Target, a PASTA domain-containing protein from Actinomycetota: MANTRVHRLISDGPPIRTWVMPDLGGLGRQRAESWVEDSGFRVTVRQVRITGRPAGTVVGQLPLAGYPIRSNDIVELTVAR

Starting binder, a nanobody (VHH) numbered sequentially along its chain: QVQLVESGGGLVQPGGSLRLSCAASGFTLSDYHMYWVRQAPGKGPEWLSHMGPDGGFIKYTDSVKGRFTISRDNAKNTLYLQMNSLKPDDTAVYYCVAFGRGRRQNIYWGQGTQVTVSS

Modelled complex:
């Protein structure tokens, strides 16, 4: 009679932590960048011209709010200029 | 070298249709989260549609639901946006965006293609 094996996830490194991406919309660029970097993620910024928003305001992000984010992911902020 | 190249934009009358294409090179499009995003002059970006890896997961924002359809052709490594019942409020530059989790470079934007809906 054949033995039944329990299937295991194969992992070659430490456990990958996953967080829920917050909504950074409306924050100032510097505060949003600080949050991203202090949380252990890399950040890049894309600027767009927007009428009626103060320059330096976050108006978009990837990952979107509510989506998973993992160690070493890059966060892209879209910022009004 | 990685690129996303949008095409198919142009001038169209209200009620008309356009099909946008986004040709991907340097990566396999079906491994990425794919998005269509538009930006009208002076407005913030609007995330219109999302297709997950392998194409099984599709979402639309309410303003385009029922009028726009995201699709892809894996053999051509190309993403599409079929736009029907176009309105003047749909006038914008349309971008495709690729997002790949846990990759060395995980975000790519196309150059955008202009869509103008006007009488």
């Amino acid at each position: 009679m054949a033995n039944t094996r329990v299937h295991r996830l194969i992992s070659d490194g430490p456990p990958i932590r996953t967080w829920v991406m917050p909504d950074l919309g409306g924050l100032g660029r510097q505060r949003a960048e600080s949050w991203v970097e202090d949380s252990g993620f890399r950040v890049t910024v894309r600027q767009v011209r927007i009428t009626g928003r103060p320059a330096g305001t976050v108006v978009g992000q990837l990952p979107l709010a509510g989506y998973p984010i993992r160690s070493n992911d890059i966060v892209e902020l879209t910022v009004a200029r | 070298q990685v690129q996303l190249v949008e095409s198919g934009g142009g001038l169209v009358q209200p009620g008309g249709s356009l099909r946008l294409s986004c040709a991907a090179s340097g990566f396999t499009l079906s491994d990425y989260h794919m998005y269509w995003v538009r930006q009208a002059p002076g407005k913030g970006p609007e995330w219109l549609s999302h297709m997950g890896p392998d194409g099984g997961f599709i979402k639309y924002t309410d303003s385009v639901k029922g009028r726009f359809t995201i699709s892809r052709d894996n053999a051509k490594n190309t993403l599409y946006l079929q736009m029907n019942s176009l309105k003047p409020d749909d006038t914008a530059v349309y971008y495709c965006v690729a997002f790949g989790r846990g990759r060395r470079q995980n975000i790519y934007w196309g150059q955008g293609t202009q869509v103008t809906v006007s009488s």

The site is a mostly strand-built surface where the target's L62, P63, L64, Y67 and I74 lie among charged residues such as R42, R46, D73 and E76. The nanobody meets it with Y35 in CDR1, H50 in CDR2, F99, R101, N106 and I107 in CDR3, and several framework residues. All structures and binding changes here are computed by a model, not measured.

## Design 1: R101G

The mutation modeled here is R101G, and it appears to leave binding about the same. In the starting binder, R101 forms a salt bridge with the target's D73 and a hydrogen bond to the backbone of P68. Glycine makes no lasting contact, although the binder's Y35 now reaches the target's L64. The arginine therefore seems dispensable in this setting, but the starting binder remains the best design so far.

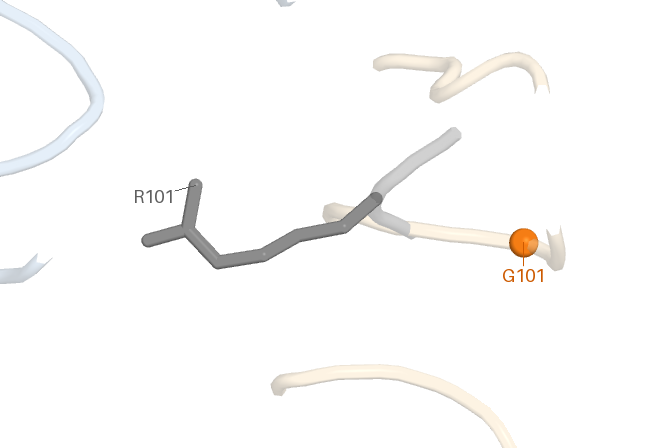
R101G, with the old binder overlaid on the new pose and no target residue near enough to draw; close-ups show old side chains in gray, new ones in orange and target residues in blue. In every panel, a dashed line is a polar contact in that particular model; some don't hold up in repeat predictions, and the text doesn't count them.

## Design 2: Y35S

Should Y35S be adopted, the target is predicted to be held more weakly. The binder's Y35 rests against the target's L62, and with serine the model cannot settle on a binding arrangement. A small polar side chain probably leaves that leucine poorly covered. Tyrosine stays.

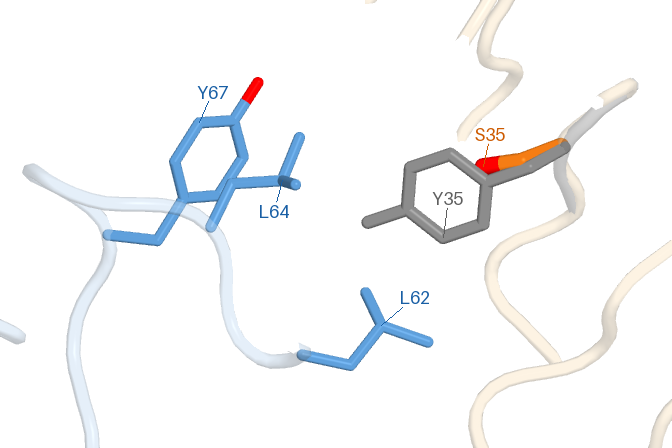
Y35S overlaid on the parent pose, near target L62, L64 and Y67.

## Design 3: H50W

The takeaway for H50W is that predicted binding holds steady. The binder's H50 both touches the target's Y67 and hydrogen-bonds to it, whereas tryptophan keeps only the packing. Either ring seems adequate here, and histidine is retained.

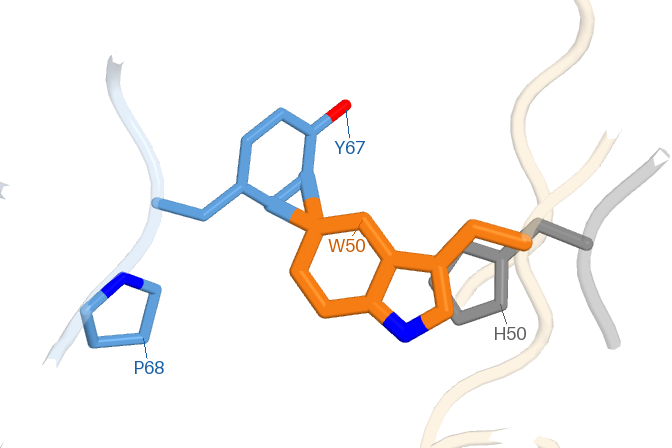
H50W beside target Y67 and P68.

## Design 4: F99P

Per the model, binding after F99P moves downward. The binder's F99 lies against the target's P63, and the proline variant has no reliable pose. Proline removes the aromatic ring and restricts the CDR3 backbone, either of which could be responsible. The mutation is dropped.

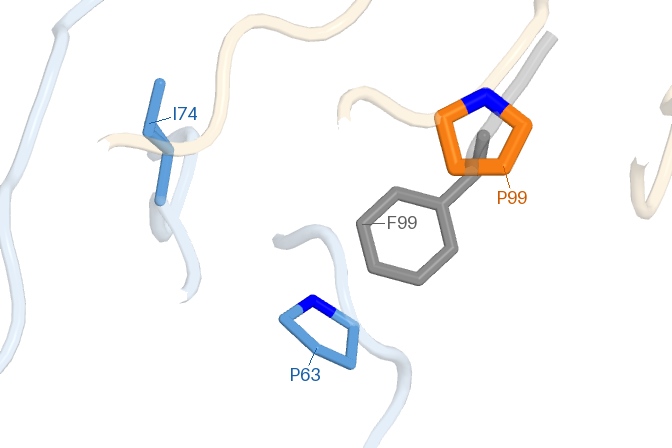
F99P overlaid on the parent pose, near target P63 and I74.

## Design 5: F99D/G102Y/I107A

Modeled together, F99D/G102Y/I107A appear to impair binding. In the parent, F99 covers the target's P63, I107 sits against L62, I74 and E76, and G102 only grazes D73. The variant cannot be placed with confidence. Losing two hydrophobic side chains is a plausible cause, but the mutations cannot be judged separately, and none is kept.

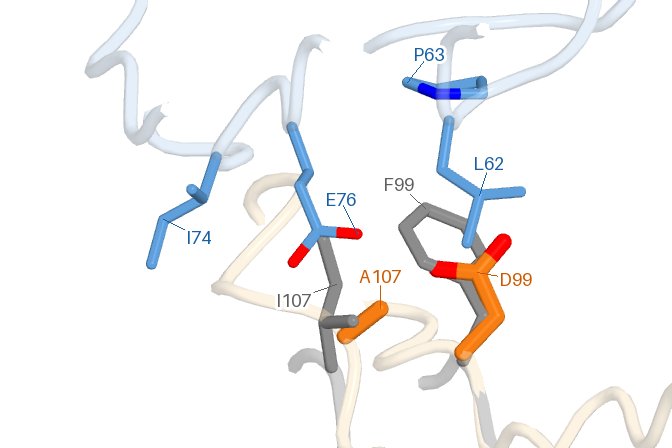
F99D and I107A overlaid on the parent pose, near target L62, P63, I74 and E76.

## Design 6: Y35W/R101S/R104D

With Y35W/R101S/R104D, the expected hold on the target is weaker. These mutations enlarge the ring beside the target's L62, remove the arginine paired with D73, and put an acid at a position that skims R42. No dependable pose emerges to show which matters, so the starting binder still stands.

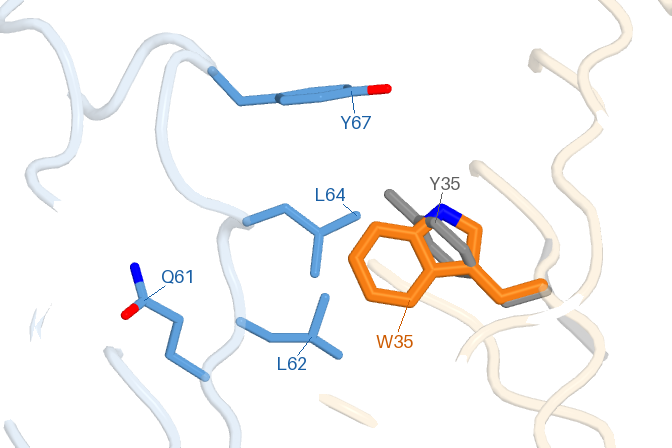
Y35W overlaid on the parent pose, near target Q61, L62, L64 and Y67.

## Design 7: F99Y

For F99Y, predicted binding improves greatly. Where phenylalanine touches only the target's P63, tyrosine nestles against L62, P63 and I74 and hydrogen-bonds to the I74 backbone. Nearby, the binder's Q105 gains a hydrogen bond to the target's R42, while I107 gives up its contact with L62.

Tyrosine keeps the hydrophobic ring and adds a hydroxyl, which probably anchors it to an available backbone group. This becomes the best design so far, and Y99 is carried forward.

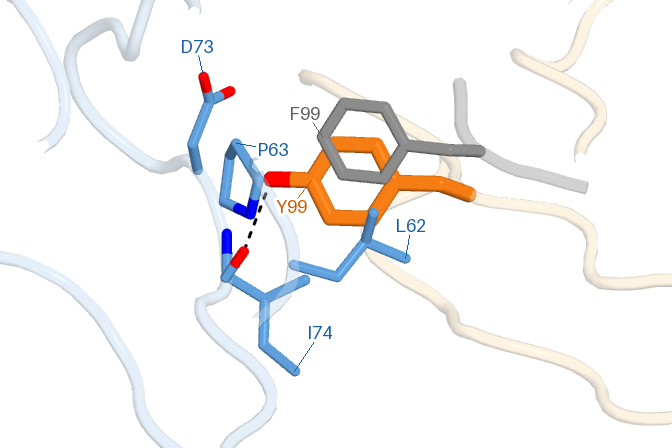
F99Y among target L62, P63, D73 and I74.

## Design 8: R101P

Relative to the F99Y design, R101P lowers modeled binding. R101 lies along the target's D73, forms the salt bridge and bonds to the P68 backbone, although it is also near the positive R70. Proline hardly reaches D73. Elsewhere in the binder, G102 gains a backbone hydrogen bond to D73, I107 regains L62, and Q105 loses its bond to R42.

Since glycine is tolerated here in the starting binder, the cost may come from proline reshaping the loop more than from losing the charge. Arginine stays.

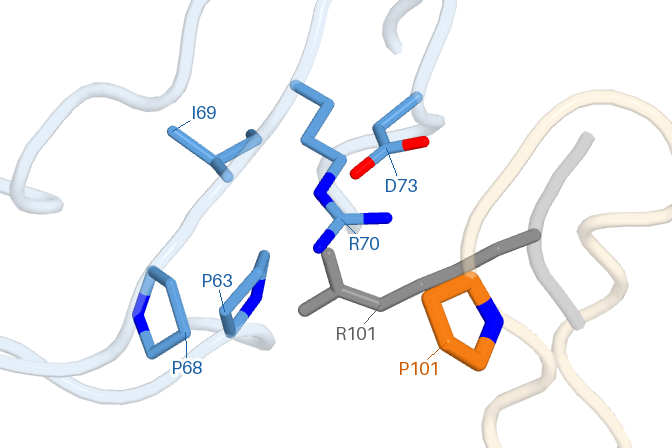
R101P near target P63, P68, I69, R70 and D73.

## Design 9: Q105R

The next mutation modeled is Q105R, and it appears to enhance binding. The binder's Q105 contacts the target's R42 and N72, hydrogen-bonding to R42 and to the N72 backbone. Arginine keeps the packing and the backbone bond and extends to I74, but replaces the bond to R42 with a close approach of like charges.

The added contact from its long side chain seems to outweigh that repulsion. F99Y/Q105R is now the best design so far.

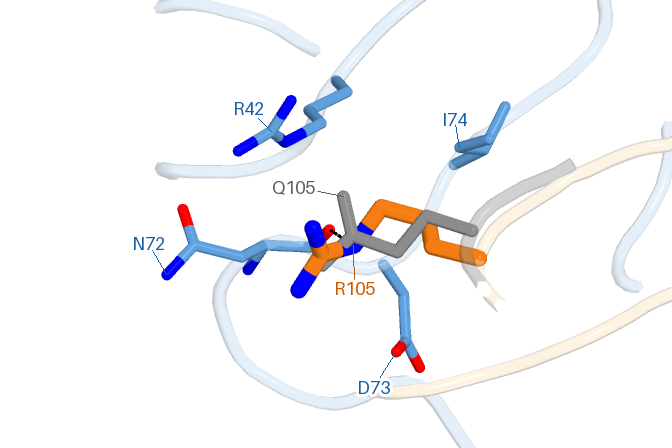
Q105R beside target R42, N72, D73 and I74.

## Design 10: Y35W/G52S/R104H

Should Y35W/G52S/R104H be adopted, the target is expected to be held far more weakly. Of the binder residues replaced, only Y35 has a steady contact, with the target's L62. The model finds no convincing pose for the variant, so contacts cannot apportion the loss. The combination is discarded.

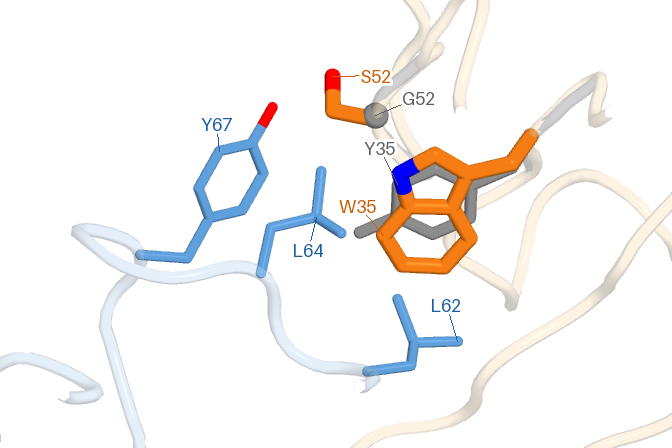
Y35W and G52S overlaid on the parent pose, near target L62, L64 and Y67.

## Design 11: Y35W

For Y35W alone, predicted binding deteriorates sharply. Tryptophan spreads from the target's L62 onto L64 and Y67, but the binder shifts and its R101 no longer lies against D73. The larger ring may not fit these surroundings without disturbing the rest of the interface, so broader local contact need not mean a better complex. Tyrosine stays.

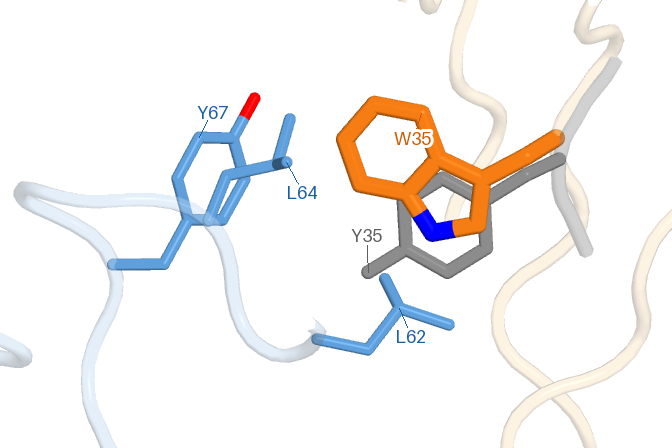
Y35W beside target L62, L64 and Y67.

## Design 12: Y35F/V97K/R105A

Per the model, binding after Y35F/V97K/R105A falls steeply. The binder loses the hydroxyl of Y35, gains a charge at position 97 on the fringe of the target's L62, and loses the arginine side chain that reaches R42, N72 and I74. Any of these could contribute, and no trustworthy pose distinguishes them. F99Y/Q105R remains the best design so far.

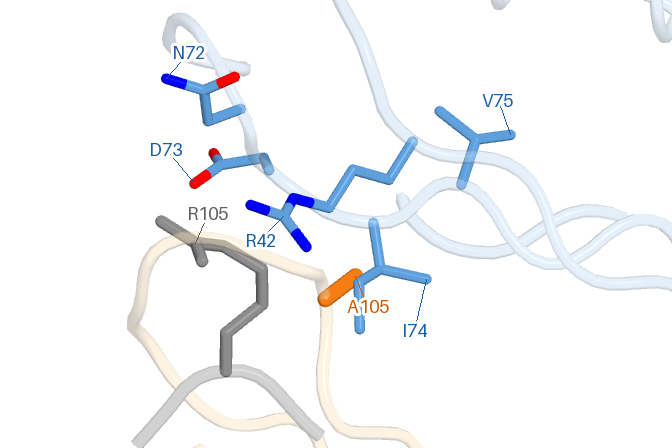
R105A overlaid on the parent pose, near target R42, N72, D73, I74 and V75.

## Design 13: H33S/Y35W/G52S

The combination H33S/Y35W/G52S appears to enhance modeled binding. The binder's W35 again covers the target's L62, L64 and Y67, while positions 33 and 52 make no stable target contact before or after.

Because Y35W alone is harmful in the same parent, the serines evidently change its context, perhaps by making room or adjusting the loops. The contacts do not reveal how. All three mutations are carried forward in the new best design so far.

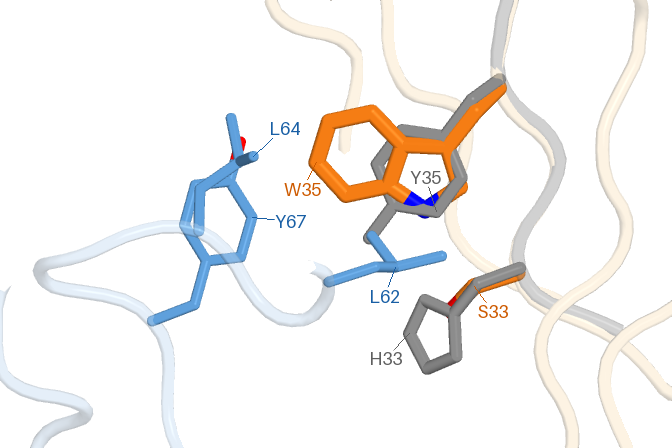
Y35W and H33S near target L62, L64 and Y67.

## Design 14: Y99H

With Y99H, the predicted hold on the target is much weaker. Y99 fits against the target's L62, P63 and I74 and bonds to the I74 backbone, whereas histidine yields no reliable pose. Its shorter, more polar ring probably cannot supply both the packing and the reach of tyrosine, which is retained.

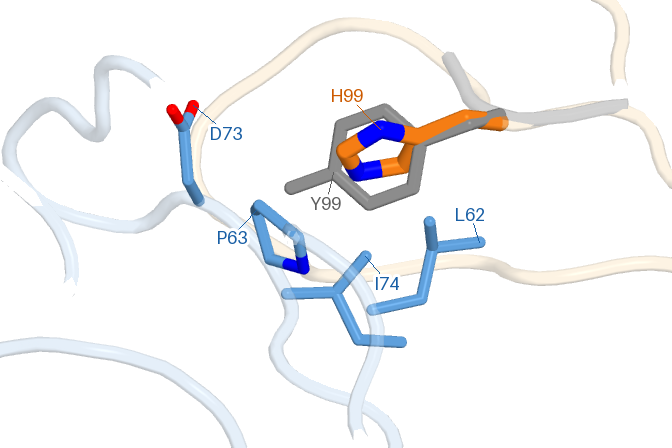
Y99H overlaid on the parent pose, near target L62, P63, D73 and I74.

## Design 15: W35Y

The takeaway for the reversion W35Y is that computed binding holds steady. Tyrosine keeps the contact with the target's L62 and gives up L64 and Y67, so those extra contacts seem to add little. This suggests that the gain in design 13 comes mainly from H33S and G52S, whose individual shares are unknown. W35 stays in the best design so far.

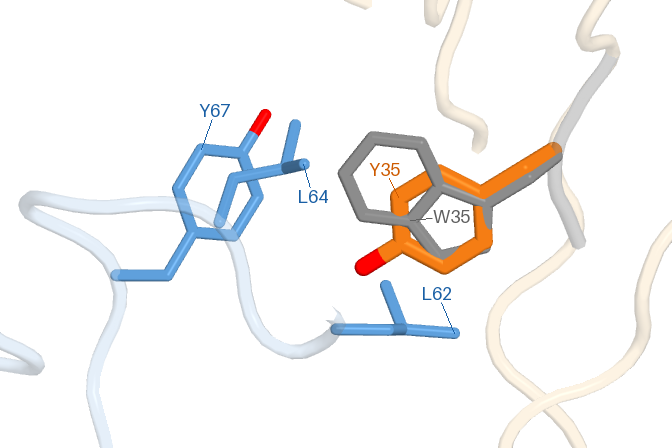
W35Y beside target L62, L64 and Y67.

## Design 16: I107T

Per the model, binding after I107T drops markedly. The binder's I107 sits against the target's L62, I74 and E76, and the threonine variant has no well-defined pose. Threonine is also branched, but it is smaller and polar, so it probably fills this largely hydrophobic spot poorly. Isoleucine is kept.

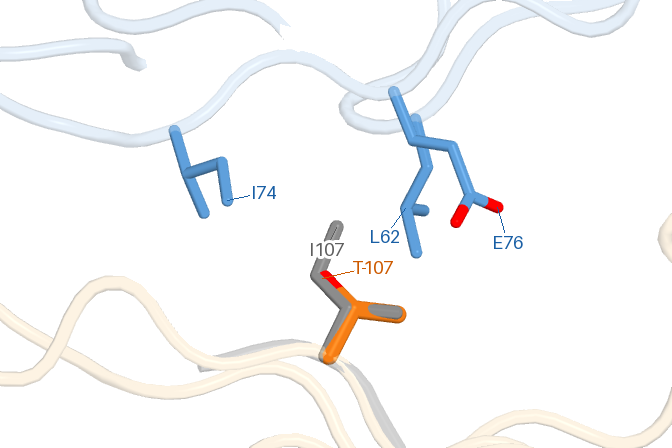
I107T overlaid on the parent pose, near target L62, I74 and E76.

## The resulting binder

The best design overall is design 13, carrying H33S/Y35W/G52S/F99Y/Q105R. Its interface is modeled with confidence, and it is predicted to bind far better than the starting nanobody.

Final sequence: QVQLVESGGGLVQPGGSLRLSCAASGFTLSDYSMWWVRQAPGKGPEWLSHMSPDGGFIKYTDSVKGRFTISRDNAKNTLYLQMNSLKPDDTAVYYCVAYGRGRRRNIYWGQGTQVTVSS

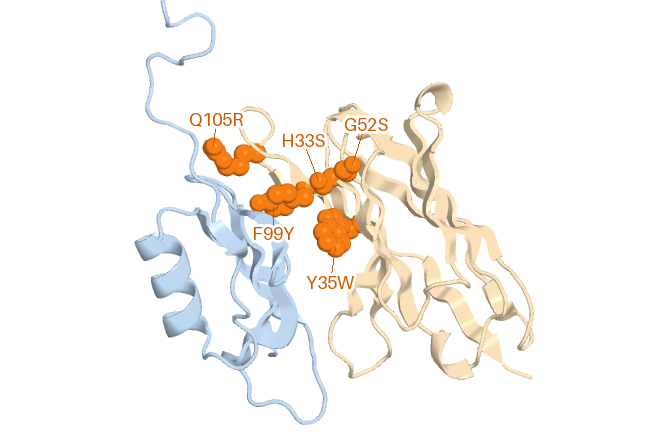
The final complex, with the target in pale blue, the binder in pale orange and side chains that differ from the start as orange spheres.

## What this target wants

The predictions favor a binder that covers the target's L62, P63 and I74 with hydrophobic side chains. Tyrosine at binder position 99 does this while bonding to the I74 backbone, and isoleucine at 107 completes the cover. Position 35 favors an aromatic ring over L62: tyrosine serves with or without the serines at 33 and 52, whereas tryptophan does well only alongside both.

At the edge, the predictions favor arginine at 105, reaching the target's N72 and I74 despite the nearby R42. Position 50 accepts histidine or tryptophan against Y67, and R101 pairs with D73 but may be dispensable. The framework adds contacts untested by mutation: Q39 with the target's V48, G42 with the T51 backbone, P45 with T78, W47 with L62 and L64, and W109 with R46 and E76.

The changes the model disfavors are proline at 99 or 101, smaller and more polar residues at 35, 99 or 107, and enlarging position 35 on its own.